The binder covers a surface on a putative metal-binding protein from Cytophagales, where a loop carrying small and nonpolar side chains lies beside a helix bearing both charged and hydrophobic ones. The target chain shown may be one domain of the protein.

Target sequence: MENTVHVHEVIFMIGDQKGGHYNNASLIEDIKGKWGAEVNFMACSGVPFPPQDVVPFLMERSKIVLDDNGNISLHPNMQICNGHEKH

The starting design is a 94-residue helical minibinder: SLSPSERAEMGALYRAYKRENRRLLKLIRKVLKEPEKASVKEIRKIIEESIEFFEKFYPEPEYYVEEYKEALKSGKKEDMLEALLDIYNRIMAV

The two are predicted to dock like this:
Amino acid sequence: MENTVHVHEVIFMIGDQKGGHYNNASLIEDIKGKWGAEVNFMACSGVPFPPQDVVPFLMERSKIVLDDNGNISLHPNMQICNGHEKH
Amino acid sequence: SLSPSERAEMGALYRAYKRENRRLLKLIRKVLKEPEKASVKEIRKIIEESIEFFEKFYPEPEYYVEEYKEALKSGKKEDMLEALLDIYNRIMAV
């Protein structure tokens, strides 16, 4: 696989949003800008998938939710660790 | 870059993975939501199919599938439900 990124990197992108939320189209646009148009993703399984499958994949695993306008946010039960130390 | 046949094989692999993943999650969620309504036979079948799923799609499945096999061997519903919860958490991880 030439350009495969672990899908948790997209979870980090969503959590790092500054002043706005992605929708599916803007997320895919930024994914391709960051890693190139040919990027694929993987998770604990070794089966890669393209950027257009990221939102359905993360929704199915309860990592993100969409509001009525299609805005993406992290799922309430999937929280970024709050008390971690930086080194 | 991948040949046309290699690209087709990769797409087919992902579609098979996605289909089985969705099917298993639906079955597992149903049992875990109301475990008293699931039979031992039903739970056993789901665990067996989940082991096959991990062996087909996951790296190094031998690390954890043996514990699921031990739960099946025990014949105890409580052990099987515990295995099923672990299977669920593993499928849900990213």

All structures and rankings here come from computation, not from experiment. Each mutant is compared with the parent sequence, the best design up to that point, and its replacements are kept only if it ranks higher. All replacements are in the binder.

## Mutant 1: R22S, V94W

R22S with V94W ranks far lower than the parent sequence. Binder R22, in helix 1, forms a salt bridge with target E60, while the terminal V94 rests against target V7 and K63. Serine cannot supply the charge, and tryptophan may be too bulky, but the mutant has no reliable docked model to distinguish these explanations.

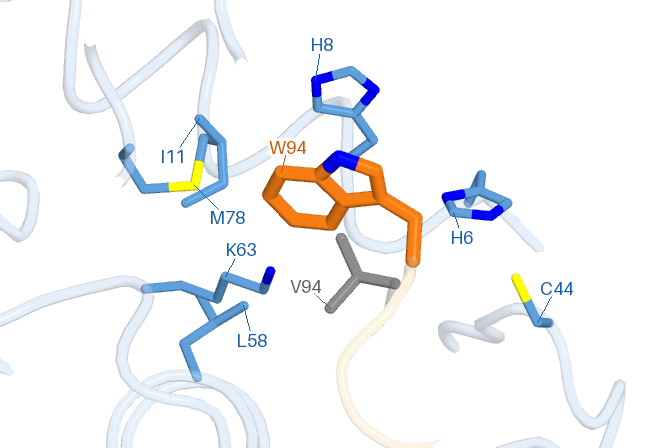
V94W near target H8, C44, L58 and K63, with the old side chain in gray, the new one in orange and target residues in blue. Each close-up shows one of several predicted models, with close polar atoms joined by dashes; the description keeps to bonds found in a majority of the models.

## Mutant 2: I91N, V94I

Combining I91N and V94I also lowers the rank sharply, and the binder's placement becomes uncertain. In the parent sequence, I91 in helix 4 hydrogen-bonds to target R61 through its backbone. Asparagine has the same backbone atoms, so any harm is probably indirect, perhaps through poorer helix packing. Isoleucine may also crowd the site of V94.

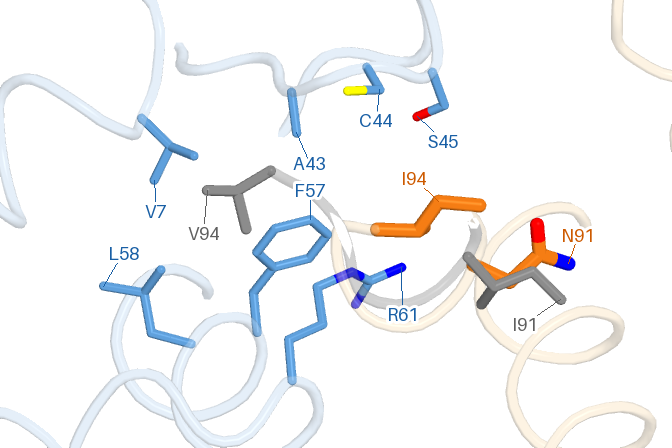
V94I and I91N laid onto the parent sequence's pose, near target V7, C44, F57 and R61.

## Mutant 3: M10N, A93L

The mutant carrying M10N and A93L ranks lower. Binder M10 lies against target M1 and P48, a contact that the shorter, polar asparagine would probably make less well. Binder A93 only grazes target C44 and R61. Without a dependable model of the complex, neither replacement can be singled out.

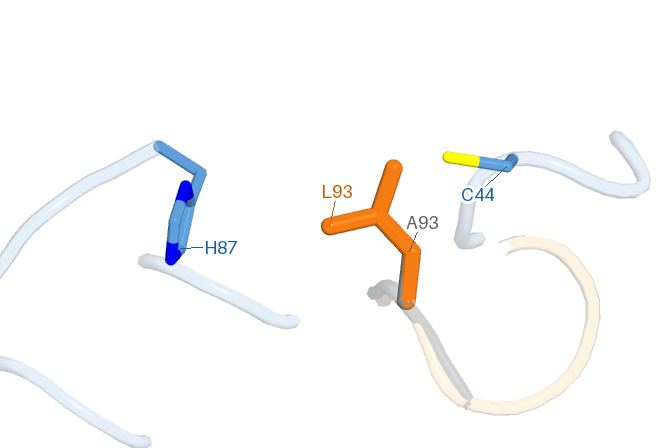
A93L with target C44 and H87.

## Mutant 4: L13R, K56E, D79N

Together, L13R, K56E and D79N rank below the parent sequence. Only L13 has a steady target contact, with V47; K56 in helix 2 and D79 in helix 4 have none. All the replacements alter charge, but the mutant's position on the target is unresolved, leaving the cause open.

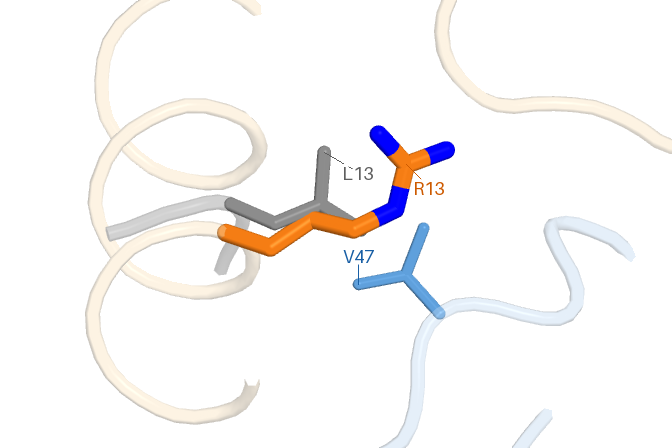
L13R beside target V47.

## Mutant 5: L25H

L25H alone ranks far lower, and no convincing complex is predicted. Binder L25, in helix 1, merely brushes target E60, so its contacts do not explain a loss this large. The leucine may instead support the binder's own helix packing, a role less suited to a polar ring.

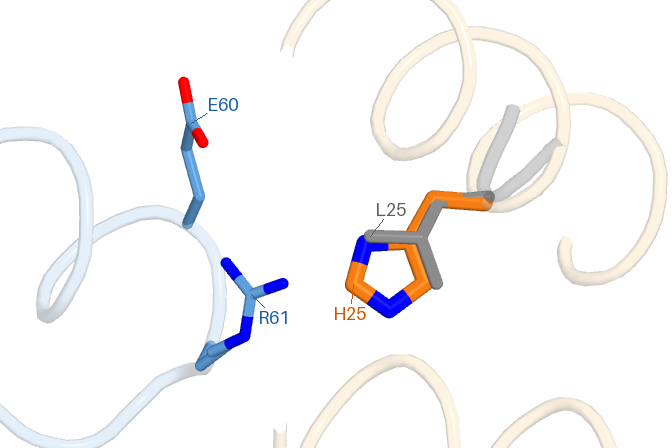
L25H laid onto the parent sequence's pose, near target E60 and R61.

## Mutant 6: L25H, V94F

With L25H and V94F together, the rank is again far lower. Phenylalanine puts a large ring in place of the valine that meets target V7 and K63, and docking remains uncertain. Because L25H causes a large drop by itself, this shows only that V94F does not rescue it.

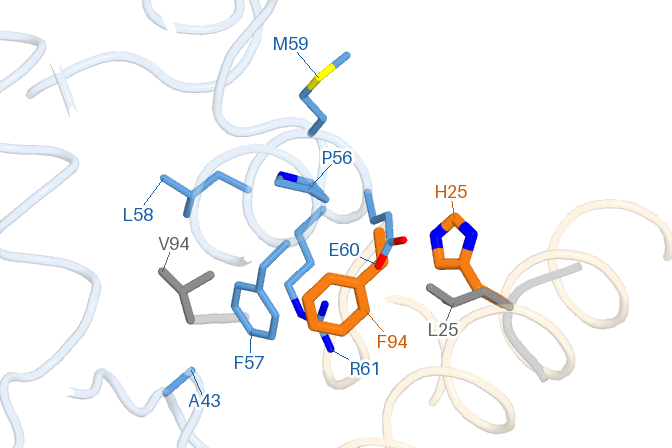
V94F and L25H laid onto the parent sequence's pose, near target F57, L58, E60 and R61.

## Mutant 7: L13E, Y14F, Y17M

A lower rank follows L13E, Y14F and Y17M. The original helix 1 residues all touch target V47. Y14 also reaches target F49 and D53, while Y17 meets S45 and F57 and hydrogen-bonds to R61. The replacements add a charge beside a nonpolar patch and remove both tyrosine hydroxyls. Any of these could matter, and no trustworthy pose separates them.

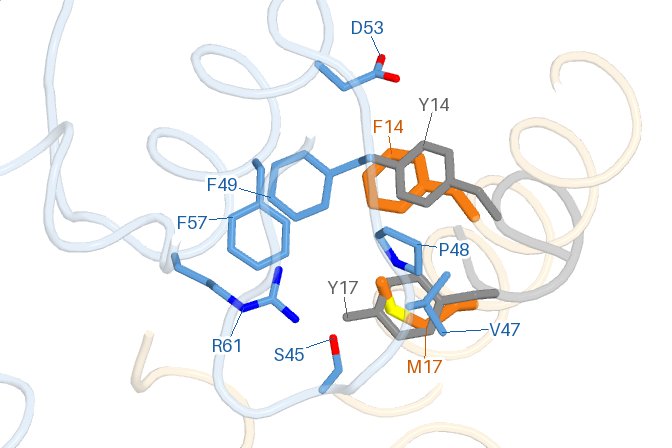
Y14F and Y17M with target S45, V47, F49, D53, F57 and R61.

## Mutant 8: F57K, I91R

F57K plus I91R ranks far below the parent sequence, with no well-defined binding mode. Binder F57, in helix 2, covers target V47, a role poorly suited to a charged lysine. Arginine at binder position 91 would add positive charge near target R61, which could also be unfavorable.

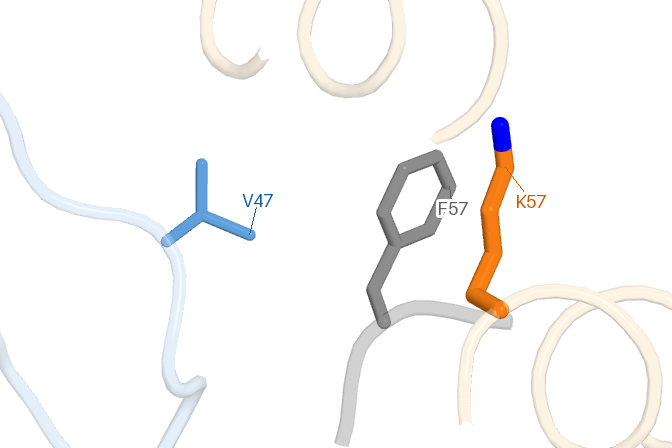
F57K laid onto the parent sequence's pose, beside target V47.

## Mutant 9: L13R, R15A, Y64F

The combination of L13R, R15A and Y64F ranks higher and becomes the parent sequence. Binder R13 only skims target V47, against which leucine packed, and positions 15 and 64 have no steady target contact before or after. These contacts do not explain the gain. Arginine at 13 is evidently tolerated here, so it need not have caused the drop in mutant 4.

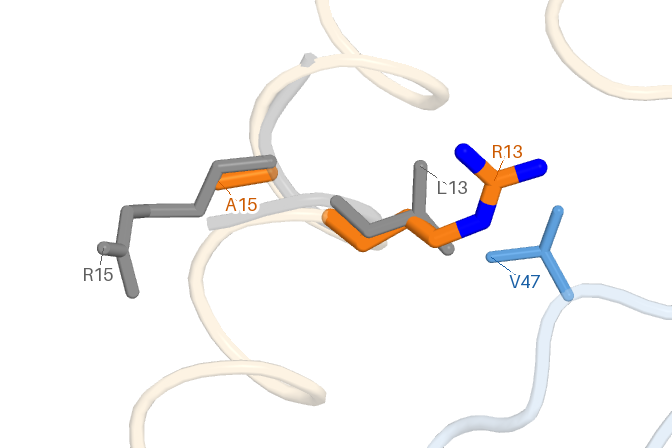
L13R and R15A, with target V47.

## Mutant 10: L2I, M10I, Y14G

Introducing L2I, M10I and Y14G gives a far lower rank and no credible docking. In the parent sequence, binder L2 touches target M1, and M10 spans target M1, N40 and P48. Glycine removes the whole Y14 side chain from target V47, F49 and D53 and may loosen helix 1. That is a plausible cause, although it is not isolated.

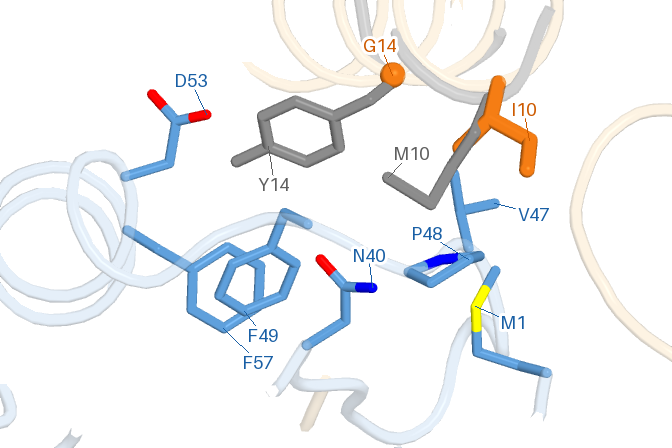
Y14G and M10I laid onto the parent sequence's pose, near target N40, V47, P48, F49 and D53.

## Mutant 11: M10K, Y14F, Y58K

M10K, Y14F and Y58K together rank far lower. Lysines replace the methionine on target P48 and the loop tyrosine on target C44 and S45, while position 14 loses its hydroxyl. The complex is not modelled with confidence, but placing charges against this uncharged stretch of target loop could be costly.

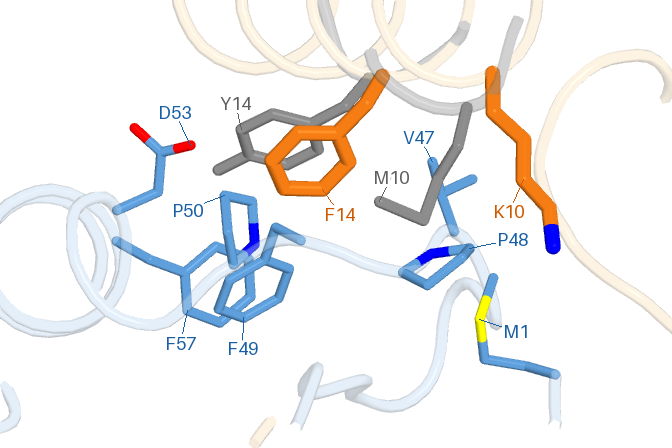
Y14F and M10K laid onto the parent sequence's pose, near target M1, V47, P48, F49 and D53.

## Mutant 12: N21S

N21S ranks far higher and is carried forward. Binder N21 hydrogen-bonds to target R61, whereas the shorter serine hardly reaches it. The gain therefore comes despite a lost hydrogen bond. One interpretation is that a smaller side chain leaves R61 more room to settle among binder Y17, I91 and M92.

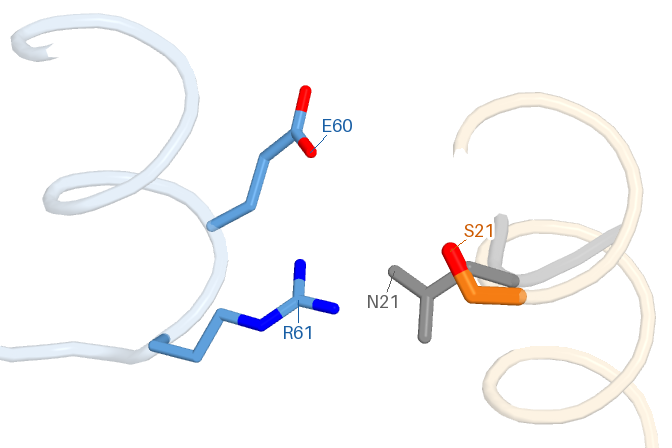
N21S with target E60 and R61.

## Mutant 13: Y17N

With Y17N, the design ranks lower. Asparagine still touches target V47 but loses the tyrosine's packing on S45 and its hydrogen bond to R61. Binder V94 gains a backbone hydrogen bond to target H8, which is not enough to compensate. Position 17 appears to need the reach of tyrosine to link the target's loop and helix.

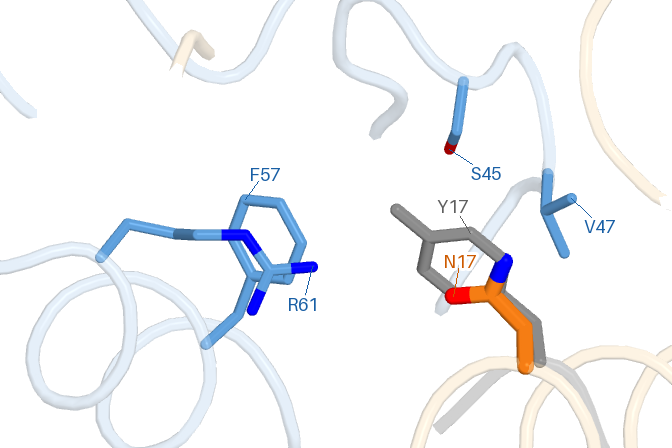
Y17N with target S45, V47, F57 and R61.

## Mutant 14: R13K, M92Q

The pair R13K and M92Q ranks far lower. Binder K13 sits more closely on target V47 than arginine does, but Q92 only brushes target E60, R61 and K63, whereas methionine packs on R61. Losing that nonpolar support for the arginine is the likelier cause, though neither replacement is tested alone.

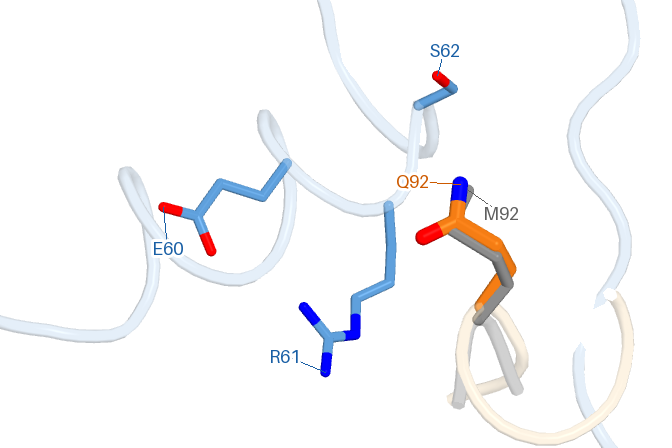
M92Q with target E60, R61 and S62.

## Mutant 15: D79N

D79N leaves the rank essentially unchanged and is not retained. Neither aspartate nor asparagine at this helix 4 position makes steady contact with the target. The charge seems dispensable here, which also makes D79N an unlikely explanation for mutant 4.

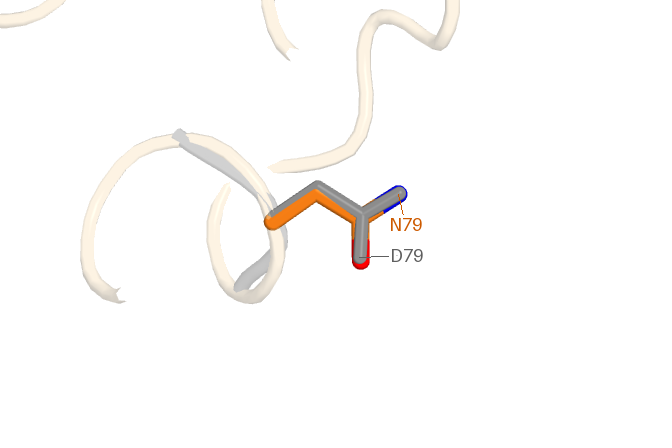
D79N, with no target residue close enough to be drawn.

## Mutant 16: F57Y, I91R

A far lower rank results from F57Y with I91R, and the docking is unreliable. Tyrosine keeps the ring that binder F57 presents to target V47, adding only a hydroxyl. The drop shared with mutant 8 casts suspicion on I91R, although position 57 may simply tolerate neither polar replacement.

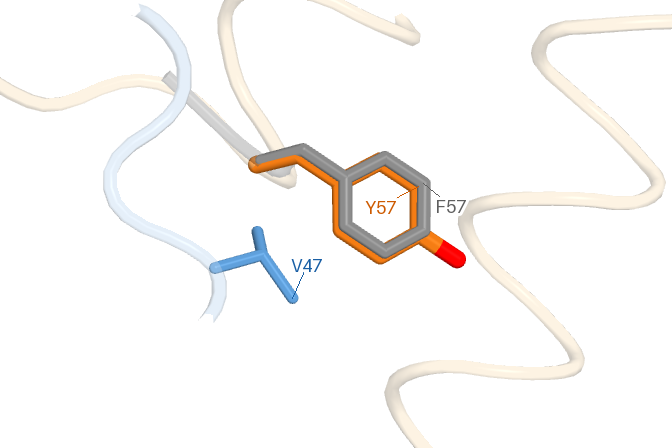
F57Y laid onto the parent sequence's pose, beside target V47.

## Mutant 17: E20G, E67D

E20G with E67D ranks higher, and both replacements are kept. Neither position, in helices 1 and 3 respectively, has a steady target contact before or after. The contacts offer no explanation, and an effect on the binder's shape or charge remains conjecture.

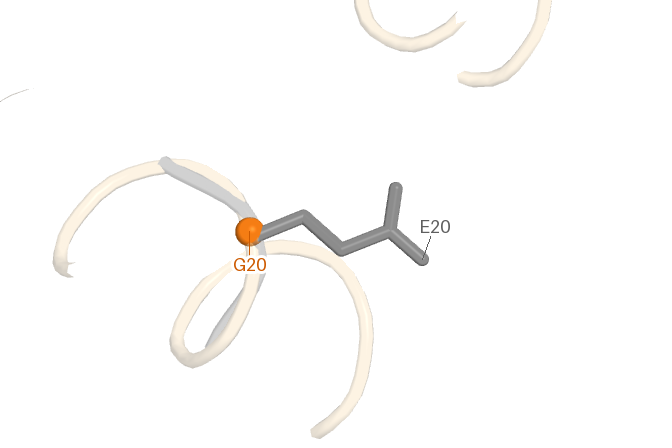
E20G, with no target residue close enough to be drawn.

## The resulting design

Mutant 17 is the best design overall, ranking far higher than the start, with a confidently predicted interface. It carries L13R, R15A, E20G, N21S, Y64F and E67D.

Final sequence: SLSPSERAEMGARYAAYKRGSRRLLKLIRKVLKEPEKASVKEIRKIIEESIEFFEKFYPEPEYFVEDYKEALKSGKKEDMLEALLDIYNRIMAV

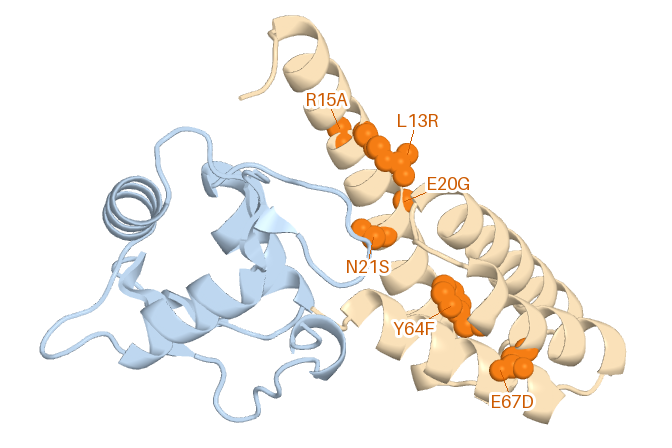
The final complex, with the target in pale blue, the binder in pale orange and side chains that differ from the start as orange spheres.

## What the target favors

The predictions favor aromatic and nonpolar side chains along the target loop from C44 to F49. Binder Y14, Y17 and F57 surround target V47, binder Y58 and P59 cover target S45, and binder M10 lies on target N40 and P48. Tyrosine at 17 has the most direct support, since the others are either unchanged or replaced only in combinations.

Around target R61, the favored arrangement is a hydrogen bond from binder Y17, another from the backbone of I91, packing from M92 and a small serine at 21. Binder arginines R7 and R22 form salt bridges with target E38 and E60, respectively. The terminal V94 fits against target H8, F57, R61 and K63 and makes a backbone hydrogen bond with C44.

The rankings argue against histidine at binder position 25 and asparagine at 17 or 21. With less certainty, they also discourage polar or charged replacements at 10, 57, 58, 91 and 92, loss of tyrosine at 14, and larger residues at 94. An additional hydrogen bond or closer contact does not by itself mean a higher rank.